Designing a minibinder against a viral thymidine kinase

The target is thymidine kinase from Mimiviridae sp. ChoanoV1, possibly a single domain of it: MDCGKINIIIGCMFSGKSTEIIRLIKRYSQINKYKLLLINHKSDSRYGNNVISSHDKVQLDCHSLEQLNDIKEKNIYKSSNVIFIEEGQFFKDLFQFVTEAADNDNKIVYVAGLDGDYKRNEFGDICKLIPHAEEIVKLKAICSKCNDGTEANFTKRIIDNCSIELVGSKESYIPVCRKHYNEKNK

The starting design is a 68-residue minibinder: SQEARNRMEMILHDAFFKYTLKGKLDKAEEVLQYFKKNYADSSPLGRKYYAEIKETPEWVREQRRKNQ

Structure prediction before any mutation:
Amino acid sequence: MDCGKINIIIGCMFSGKSTEIIRLIKRYSQINKYKLLLINHKSDSRYGNNVISSHDKVQLDCHSLEQLNDIKEKNIYKSSNVIFIEEGQFFKDLFQFVTEAADNDNKIVYVAGLDGDYKRNEFGDICKLIPHAEEIVKLKAICSKCNDGTEANFTKRIIDNCSIELVGSKESYIPVCRKHYNEKNK
Amino acid sequence: SQEARNRMEMILHDAFFKYTLKGKLDKAEEVLQYFKKNYADSSPLGRKYYAEIKETPEWVREQRRKNQ
Repeated sequence: MDCGKINIIIGCMFSGKSTEIIRLIKRYSQINKYKLLLINHKSDSRYGNNVISSHDKVQLDCHSLEQLNDIKEKNIYKSSNVIFIEEGQFFKDLFQFVTEAADNDNKIVYVAGLDGDYKRNEFGDICKLIPHAEEIVKLKAICSKCNDGTEANFTKRIIDNCSIELVGSKESYIPVCRKHYNEKNK
Repeated sequence: SQEARNRMEMILHDAFFKYTLKGKLDKAEEVLQYFKKNYADSSPLGRKYYAEIKETPEWVREQRRKNQ
């Protein structure tokens, strides 16, 4: 019997975590034995709130949840063997769900999320999963203030918000290097 | 400015994948077309990001057809 696995994809905002999730989905989808489940958090309002209304027909369909445990009784969870969790830092039951899914139900789990908030404090259960993971990848963004390709590891809250109708919300954060994280806001 | 342009490129690139992962494919397509028109050849970052997003919507639609 194959064992479960836990893989963690962390990094600041704009580091490409969602890009990496799509890349992994594309790769697993090429292999028939993998049945994929994708989970997003309902409270992620940056791109609008989602309400799950699914006919349970498409393996790539996202399920917007407030609590991860709600998926365990559904057929899609039981039939899936690879689970992708977006915005893991928002799920209060992240640690319990992921460890049970991998340890008890032999799922391959990918958790994408913010390891730290904009103050660089630990965010949710993400860091609690580190000792339980087979792999941890920390992705980096490009520093918004350097503009020369310098990598960014930190999420900085800014006063001068950017509003784009297509995105549906104001963007209050930029990715920055350590130098620009420590620079005073204007 | 270049800083403002790069910031828009980052925001739109992130939004594209977030909409895709939430299953909002019509919105993802709107973001793609707006990016193509305004940023696809505007900077090295814009060219890189456009290359990453331009093929994704068709791939997702194809996968959904195969799984039904």

The site on the target includes a helical stretch from Ser18 to Lys26, a loop carrying Asp44, Arg46 and Tyr47, the acidic pair Glu86 and Glu87, and nonpolar residues such as Phe14, Leu60, Ile164, Leu166 and Val167. The binder's first helix supplies most of the starting contacts. Nothing here was tested at the bench: all structures and effects on binding are a model's predictions. Each round alters the incumbent, the best design so far, and is compared with it.

1. What does L25F do, given that Leu25, in the binder's second helix, has no steady contact with the target? The design scores above the starting one and becomes the incumbent. Phe25 makes no steady contact either, but binder Lys22 and Asn67 gain hydrogen bonds to the backbone of target Asp44 and Lys57, respectively, and binder Gln63 now rests on target Val58. The benefit may be indirect, with the larger ring adjusting how the helices sit.

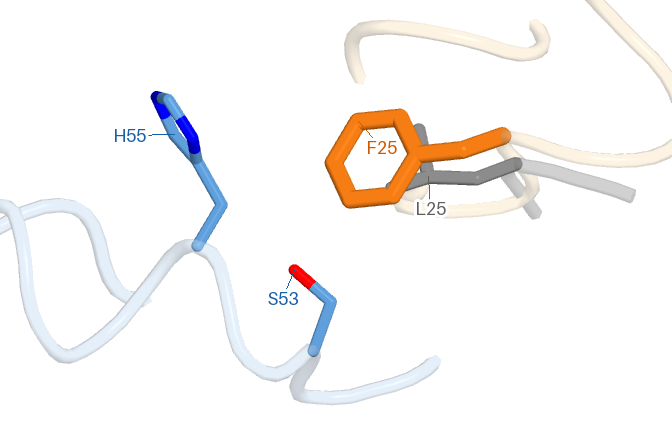
L25F near target Ser53 and His55, with the old side chain in gray, the new one in orange and target residues in blue. These views use one predicted model apiece and draw its polar contacts as dashes; some don't hold up in repeat predictions, and the text doesn't count them.

2. Gln63, in the binder's third helix, lies against target Val58; how does Q63L fare? The modelled interface deteriorates. Leu63 still touches Val58 and binder Trp59 gains target Ile22, but the salt bridge from binder Asp14 to target Arg46 disappears, as do hydrogen bonds to target Lys26 and Lys57. Leucine would seem a natural partner for valine, so the local contact does not explain the result.

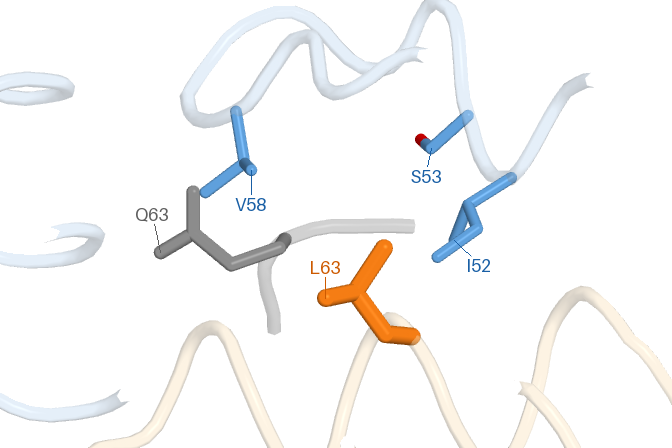
Q63L with target Ile52, Ser53 and Val58, the old binder overlaid on the new pose.

3. Binder Lys18, in the first helix, forms salt bridges with target Asp44, Glu86 and Glu87 and leans on Tyr47, while binder Phe25 has no steady contact. What follows from K18T + F25L? The variant scores below the incumbent. Thr18 keeps only Tyr47, and the restored Leu25 touches target Asp56 and Val58. Removing a positive charge from an acidic cluster is a plausible cause, but the round also undoes L25F, so the effects cannot be separated.

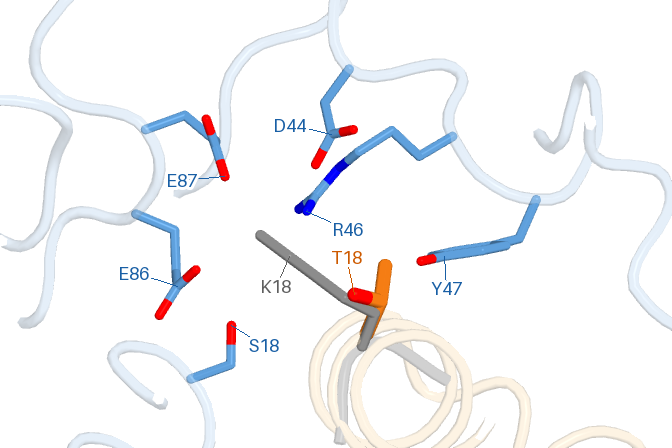
K18T among target Ser18, Asp44, Arg46, Tyr47, Glu86 and Glu87.

4. What happens with L21S + L45H, when Leu21 of the binder's first helix nestles among target Ser18, Ile21, Ile22, Leu38 and Glu86, and Leu45 of its third only grazes target Ile142? By the model, the design is far less likely to bind. It cannot be placed on the target with confidence, so no new contacts can be read. A small, polar serine probably leaves a largely nonpolar pocket unfilled, though His45 may share the blame.

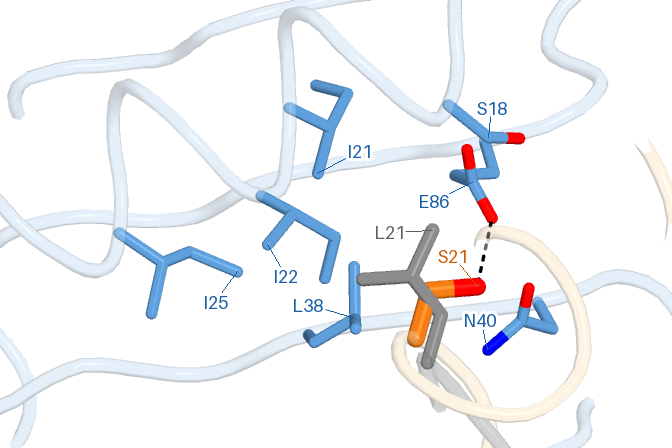
L21S with target Ser18, Ile21, Ile22, Ile25, Leu38, Asn40 and Glu86.

5. How does K18M alone compare, replacing the binder lysine that meets target Asp44, Glu86, Glu87 and Tyr47? It scores far below the incumbent. Met18 retains Tyr47 but has no salt bridges, the pose shifts, and contacts with target Val58 and Lys57 drop away. Methionine has roughly lysine's reach without its charge. Together with the threonine variant, this suggests that the charge is what the acidic cluster needs.

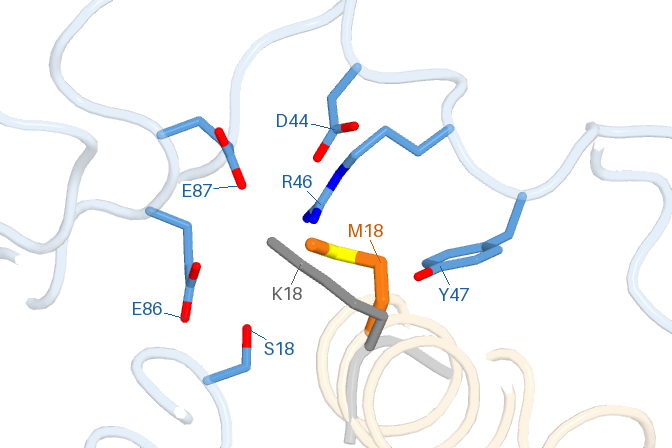
K18M among target Ser18, Asp44, Arg46, Tyr47, Glu86 and Glu87.

6. Asn6, early in the binder's first helix, hydrogen-bonds to target Asn147; what is the effect of N6G? The design is less likely to bind, by the model. Gly6 has no steady contact, and binder Gln63 loses target Val58. Glycine removes the bonding side chain and also tends to loosen helices, and either could account for the decline.

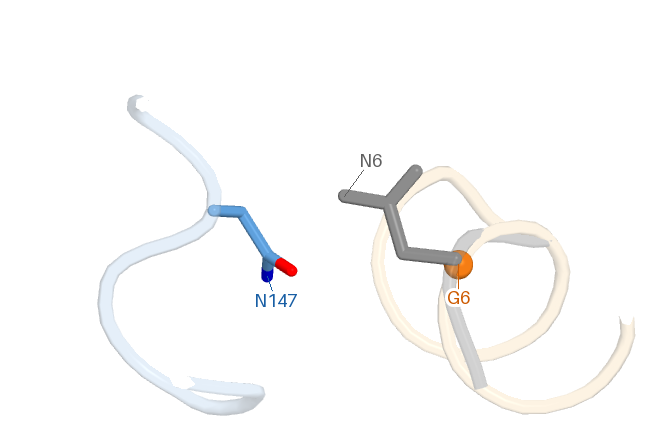
N6G beside target Asn147.

7. Binder His13, in the first helix, rests on target Thr19, and binder Glu30, in the second, on target Leu166. Where does H13F + E30L leave the design? The modelled interface deteriorates sharply. Both new side chains merely brush those partners, and hydrogen bonds to target Asp44, Lys26 and Lys57 are lost elsewhere. Extra hydrophobicity apparently brings no closer packing here, although neither substitution is tested alone.

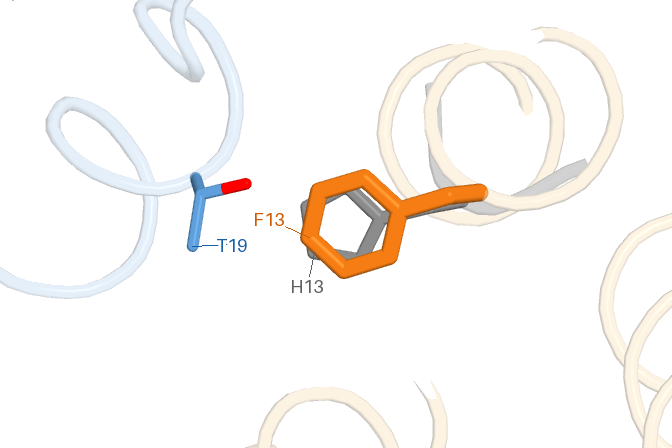
H13F beside target Thr19.

8. What comes of R7K + A15M in the binder's first helix, where Arg7 lies on target Cys162 and Ile174 and bonds to the Glu171 backbone, and Ala15 touches target Tyr47 and Val167? The pair scores far below the incumbent. Lys7 trades arginine's contacts for a salt bridge with target Asp160 and a hydrogen bond to Ser172. Met15 adds target Leu166, but binder Ile11, Lys22 and Glu30 lose packing contacts. Methionine may crowd a tight spot, or lysine may poorly replace arginine's broad, flat tip.

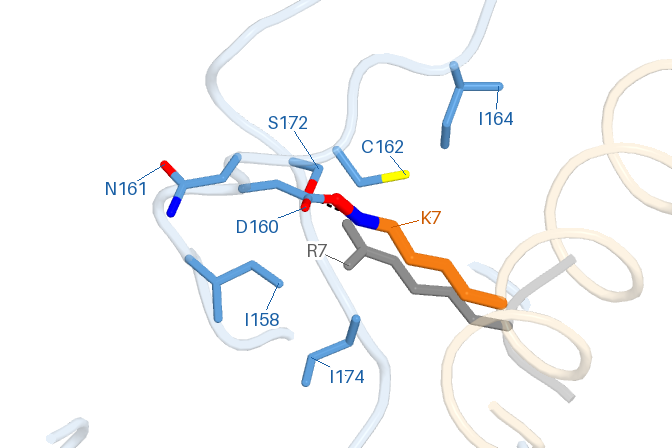
R7K with target Ile158, Asp160, Asn161, Cys162, Ile164, Ser172 and Ile174.

9. Neither Leu32, in the binder's second helix, nor Ser43, in a binder loop, steadily touches the target. What does L32Y + S43N do? By the model, the design is more likely to bind, and it becomes the incumbent, carrying both substitutions along with L25F. The new residues make no steady contact either, yet binder Lys22 gains a salt bridge with target Asp44 and binder Trp59 settles on target Leu60. An effect through the binder's own fold is plausible, but neither change can be credited individually.

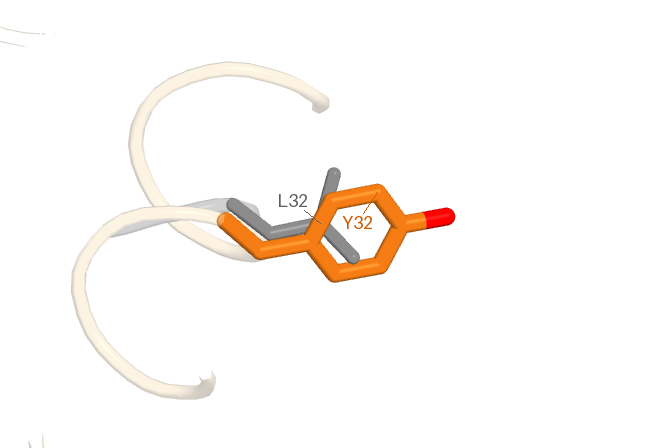
L32Y, with no target residue close enough to be drawn.

10. Near the binder's two ends, Glu3 forms a salt bridge with target Lys145 and Asn67 skims target Lys57 and Val58; how does E3N + N67W turn out? It scores below the incumbent. Asn3 hydrogen-bonds to target Asn147, while Trp67 lies on target His55 and Lys57 and bonds to the latter's backbone. However, binder Arg64 loses its salt bridge with target Asp56, and binder Phe25 and Trp59 come off target Leu60. The new contacts apparently fail to repay the lost charge pairs and packing.

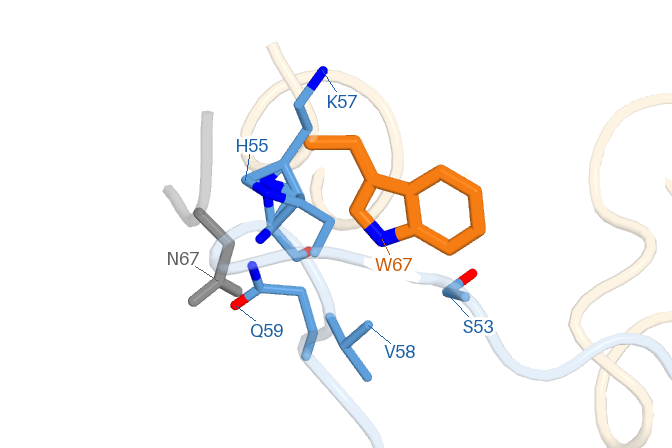
N67W with target Ser53, His55, Lys57, Val58 and Gln59, the old binder overlaid on the new pose.

11. What does A15I do by itself, at the binder alanine that touches target Tyr47 and Val167? The design is much less likely to bind, by the model. Ile15 keeps only Tyr47, and binder Arg7 leaves target Cys162, Glu171 and Ile174 for a salt bridge with Asp160. Both larger residues tried at position 15 accompany a steep decline, suggesting that alanine lets the helix sit close against the target.

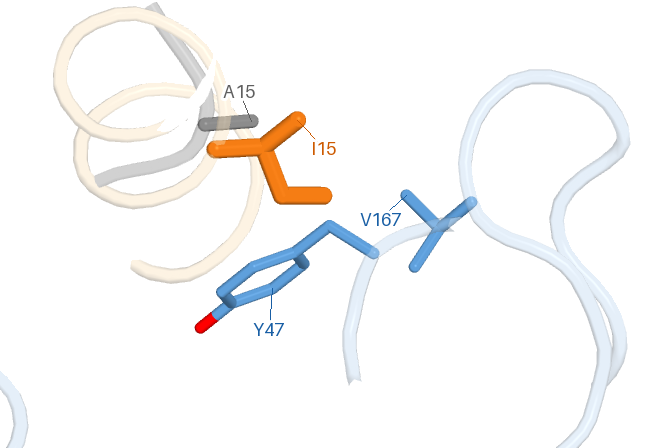
A15I beside target Tyr47 and Val167.

12. Binder Asp14 touches target Phe14, pairs with Arg46 and hydrogen-bonds to Tyr47; binder Tyr19, in the same helix, lies on target Tyr47 and Val167 and bonds to the Val167 backbone. What results from D14E + Y19F? The variant scores about level with the incumbent, which stays. Glu14 and Phe19 preserve the packing but lose those polar links, while binder Lys24 gains target Val51. Packing may matter more than polar bonding at these positions, though the two changes could offset each other.

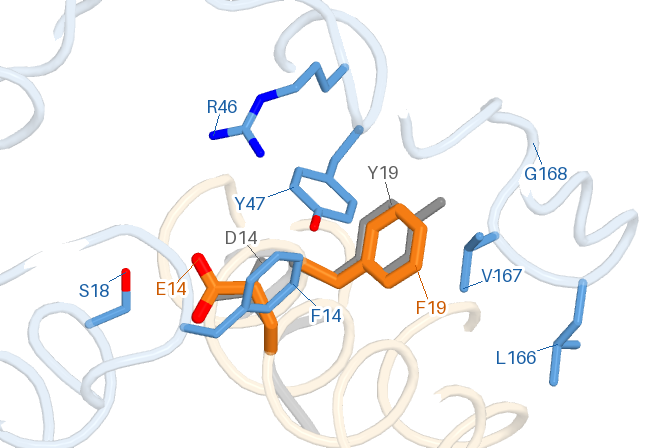
D14E + Y19F with target Phe14, Ser18, Arg46, Tyr47, Leu166, Val167 and Gly168.

13. Val31, in the binder's second helix, sits against target Leu166; what is the result of V31L? The modelled interface deteriorates. Leu31 still meets Leu166, and binder Lys18 gains target Ser18, but binder Tyr19 loses its packing on target Val167, Lys22 its salt bridge with target Asp44, and Phe25 its contact with target Leu60. The longer side chain may nudge its neighbours out of place.

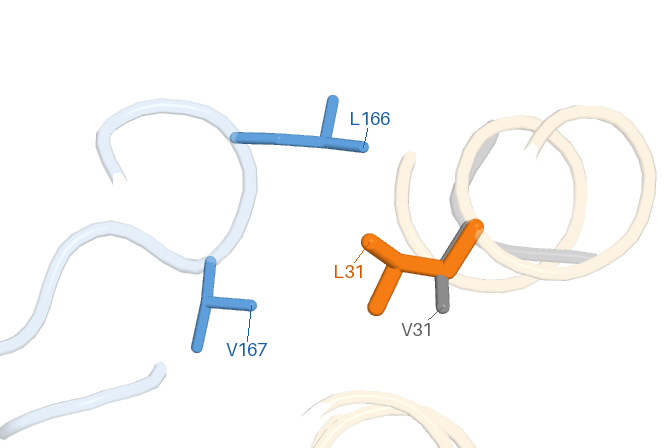
V31L beside target Leu166 and Val167.

14. Lys22, late in the binder's first helix, pairs with target Asp44 and engages Tyr47, Gly48 and Asn50 through packing or backbone hydrogen bonds, while binder Val31 touches target Leu166. How does K22T + V31Y compare? It falls far below the incumbent. Thr22 only grazes target Asn40 and Cys62. Tyr31 stays on Leu166, but binder Ala15 and Tyr19 lose links to target Val167. Threonine probably lacks the reach and charge to hold the target loop, and added bulk at 31 may again contribute.

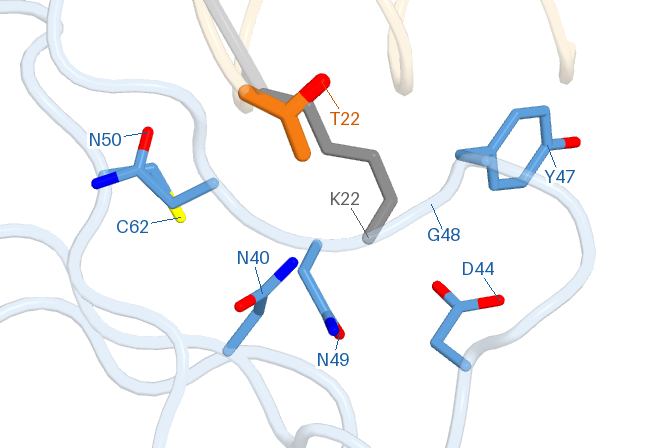
K22T with target Asn40, Asp44, Tyr47, Gly48, Asn49, Asn50 and Cys62.

15. In the binder's third helix, Leu45 and Glu55 make only glancing contact with target Ile142 and Lys26, respectively. What does L45M + E55K bring? The modelled interface deteriorates greatly. Met45 now rests on Ile142 and the backbone of Lys55 bonds to Lys26, but binder Val31 loses target Leu166 and binder Arg64 its salt bridge with target Asp56. Placing a positive charge near Lys26 could be unfavorable, though the contacts do not clearly explain so large a drop.

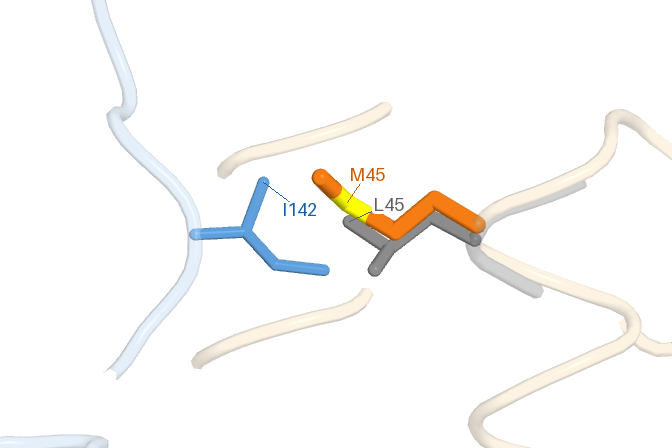
L45M beside target Ile142.

The best design overall is the one from round 9, which carries L25F + L32Y + S43N and scores far above the start: SQEARNRMEMILHDAFFKYTLKGKFDKAEEVYQYFKKNYADSNPLGRKYYAEIKETPEWVREQRRKNQ

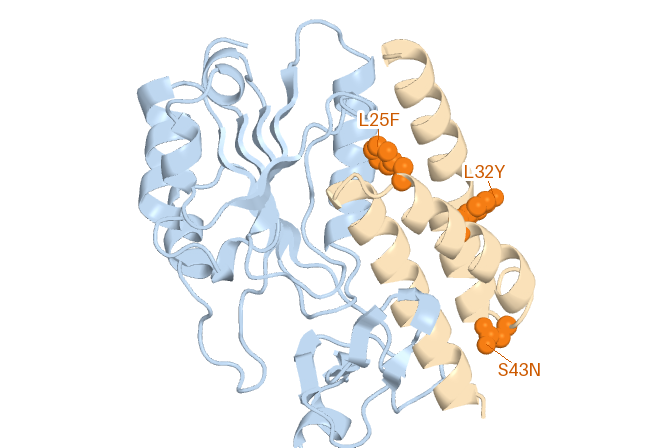
The whole final complex, with the target in pale blue, the binder in pale orange and the side chains that differ from the start as orange spheres.

What, then, does this target want from a binder? The predictions favor a closely seated first helix, with lysine at binder position 18 facing target Asp44, Glu86 and Glu87, and a small alanine at 15 against target Tyr47 and Val167. They also support Asn6 bonding to target Asn147. On evidence from paired substitutions only, they favor nonpolar Leu21 in the pocket by target Ile21, Ile22 and Leu38, long, positive Lys22 along the target's Asp44 to Asn50 loop, and Arg7 over target Cys162 and Ile174. Binder positions 14 and 19 appear to tolerate conservative changes that keep their packing.

Beyond that helix, the predictions favor compact Val31 against target Leu166, Gln63 against target Val58, and Phe25, which in the final model lies on target Val58 and Leu60. Tyr32 and Asn43 help as a pair without steadily touching the target. The changes to avoid are neutralizing position 18, enlarging 15 or 31, placing glycine at 6, and adding hydrophobic contacts at the cost of the existing salt bridges and hydrogen bonds.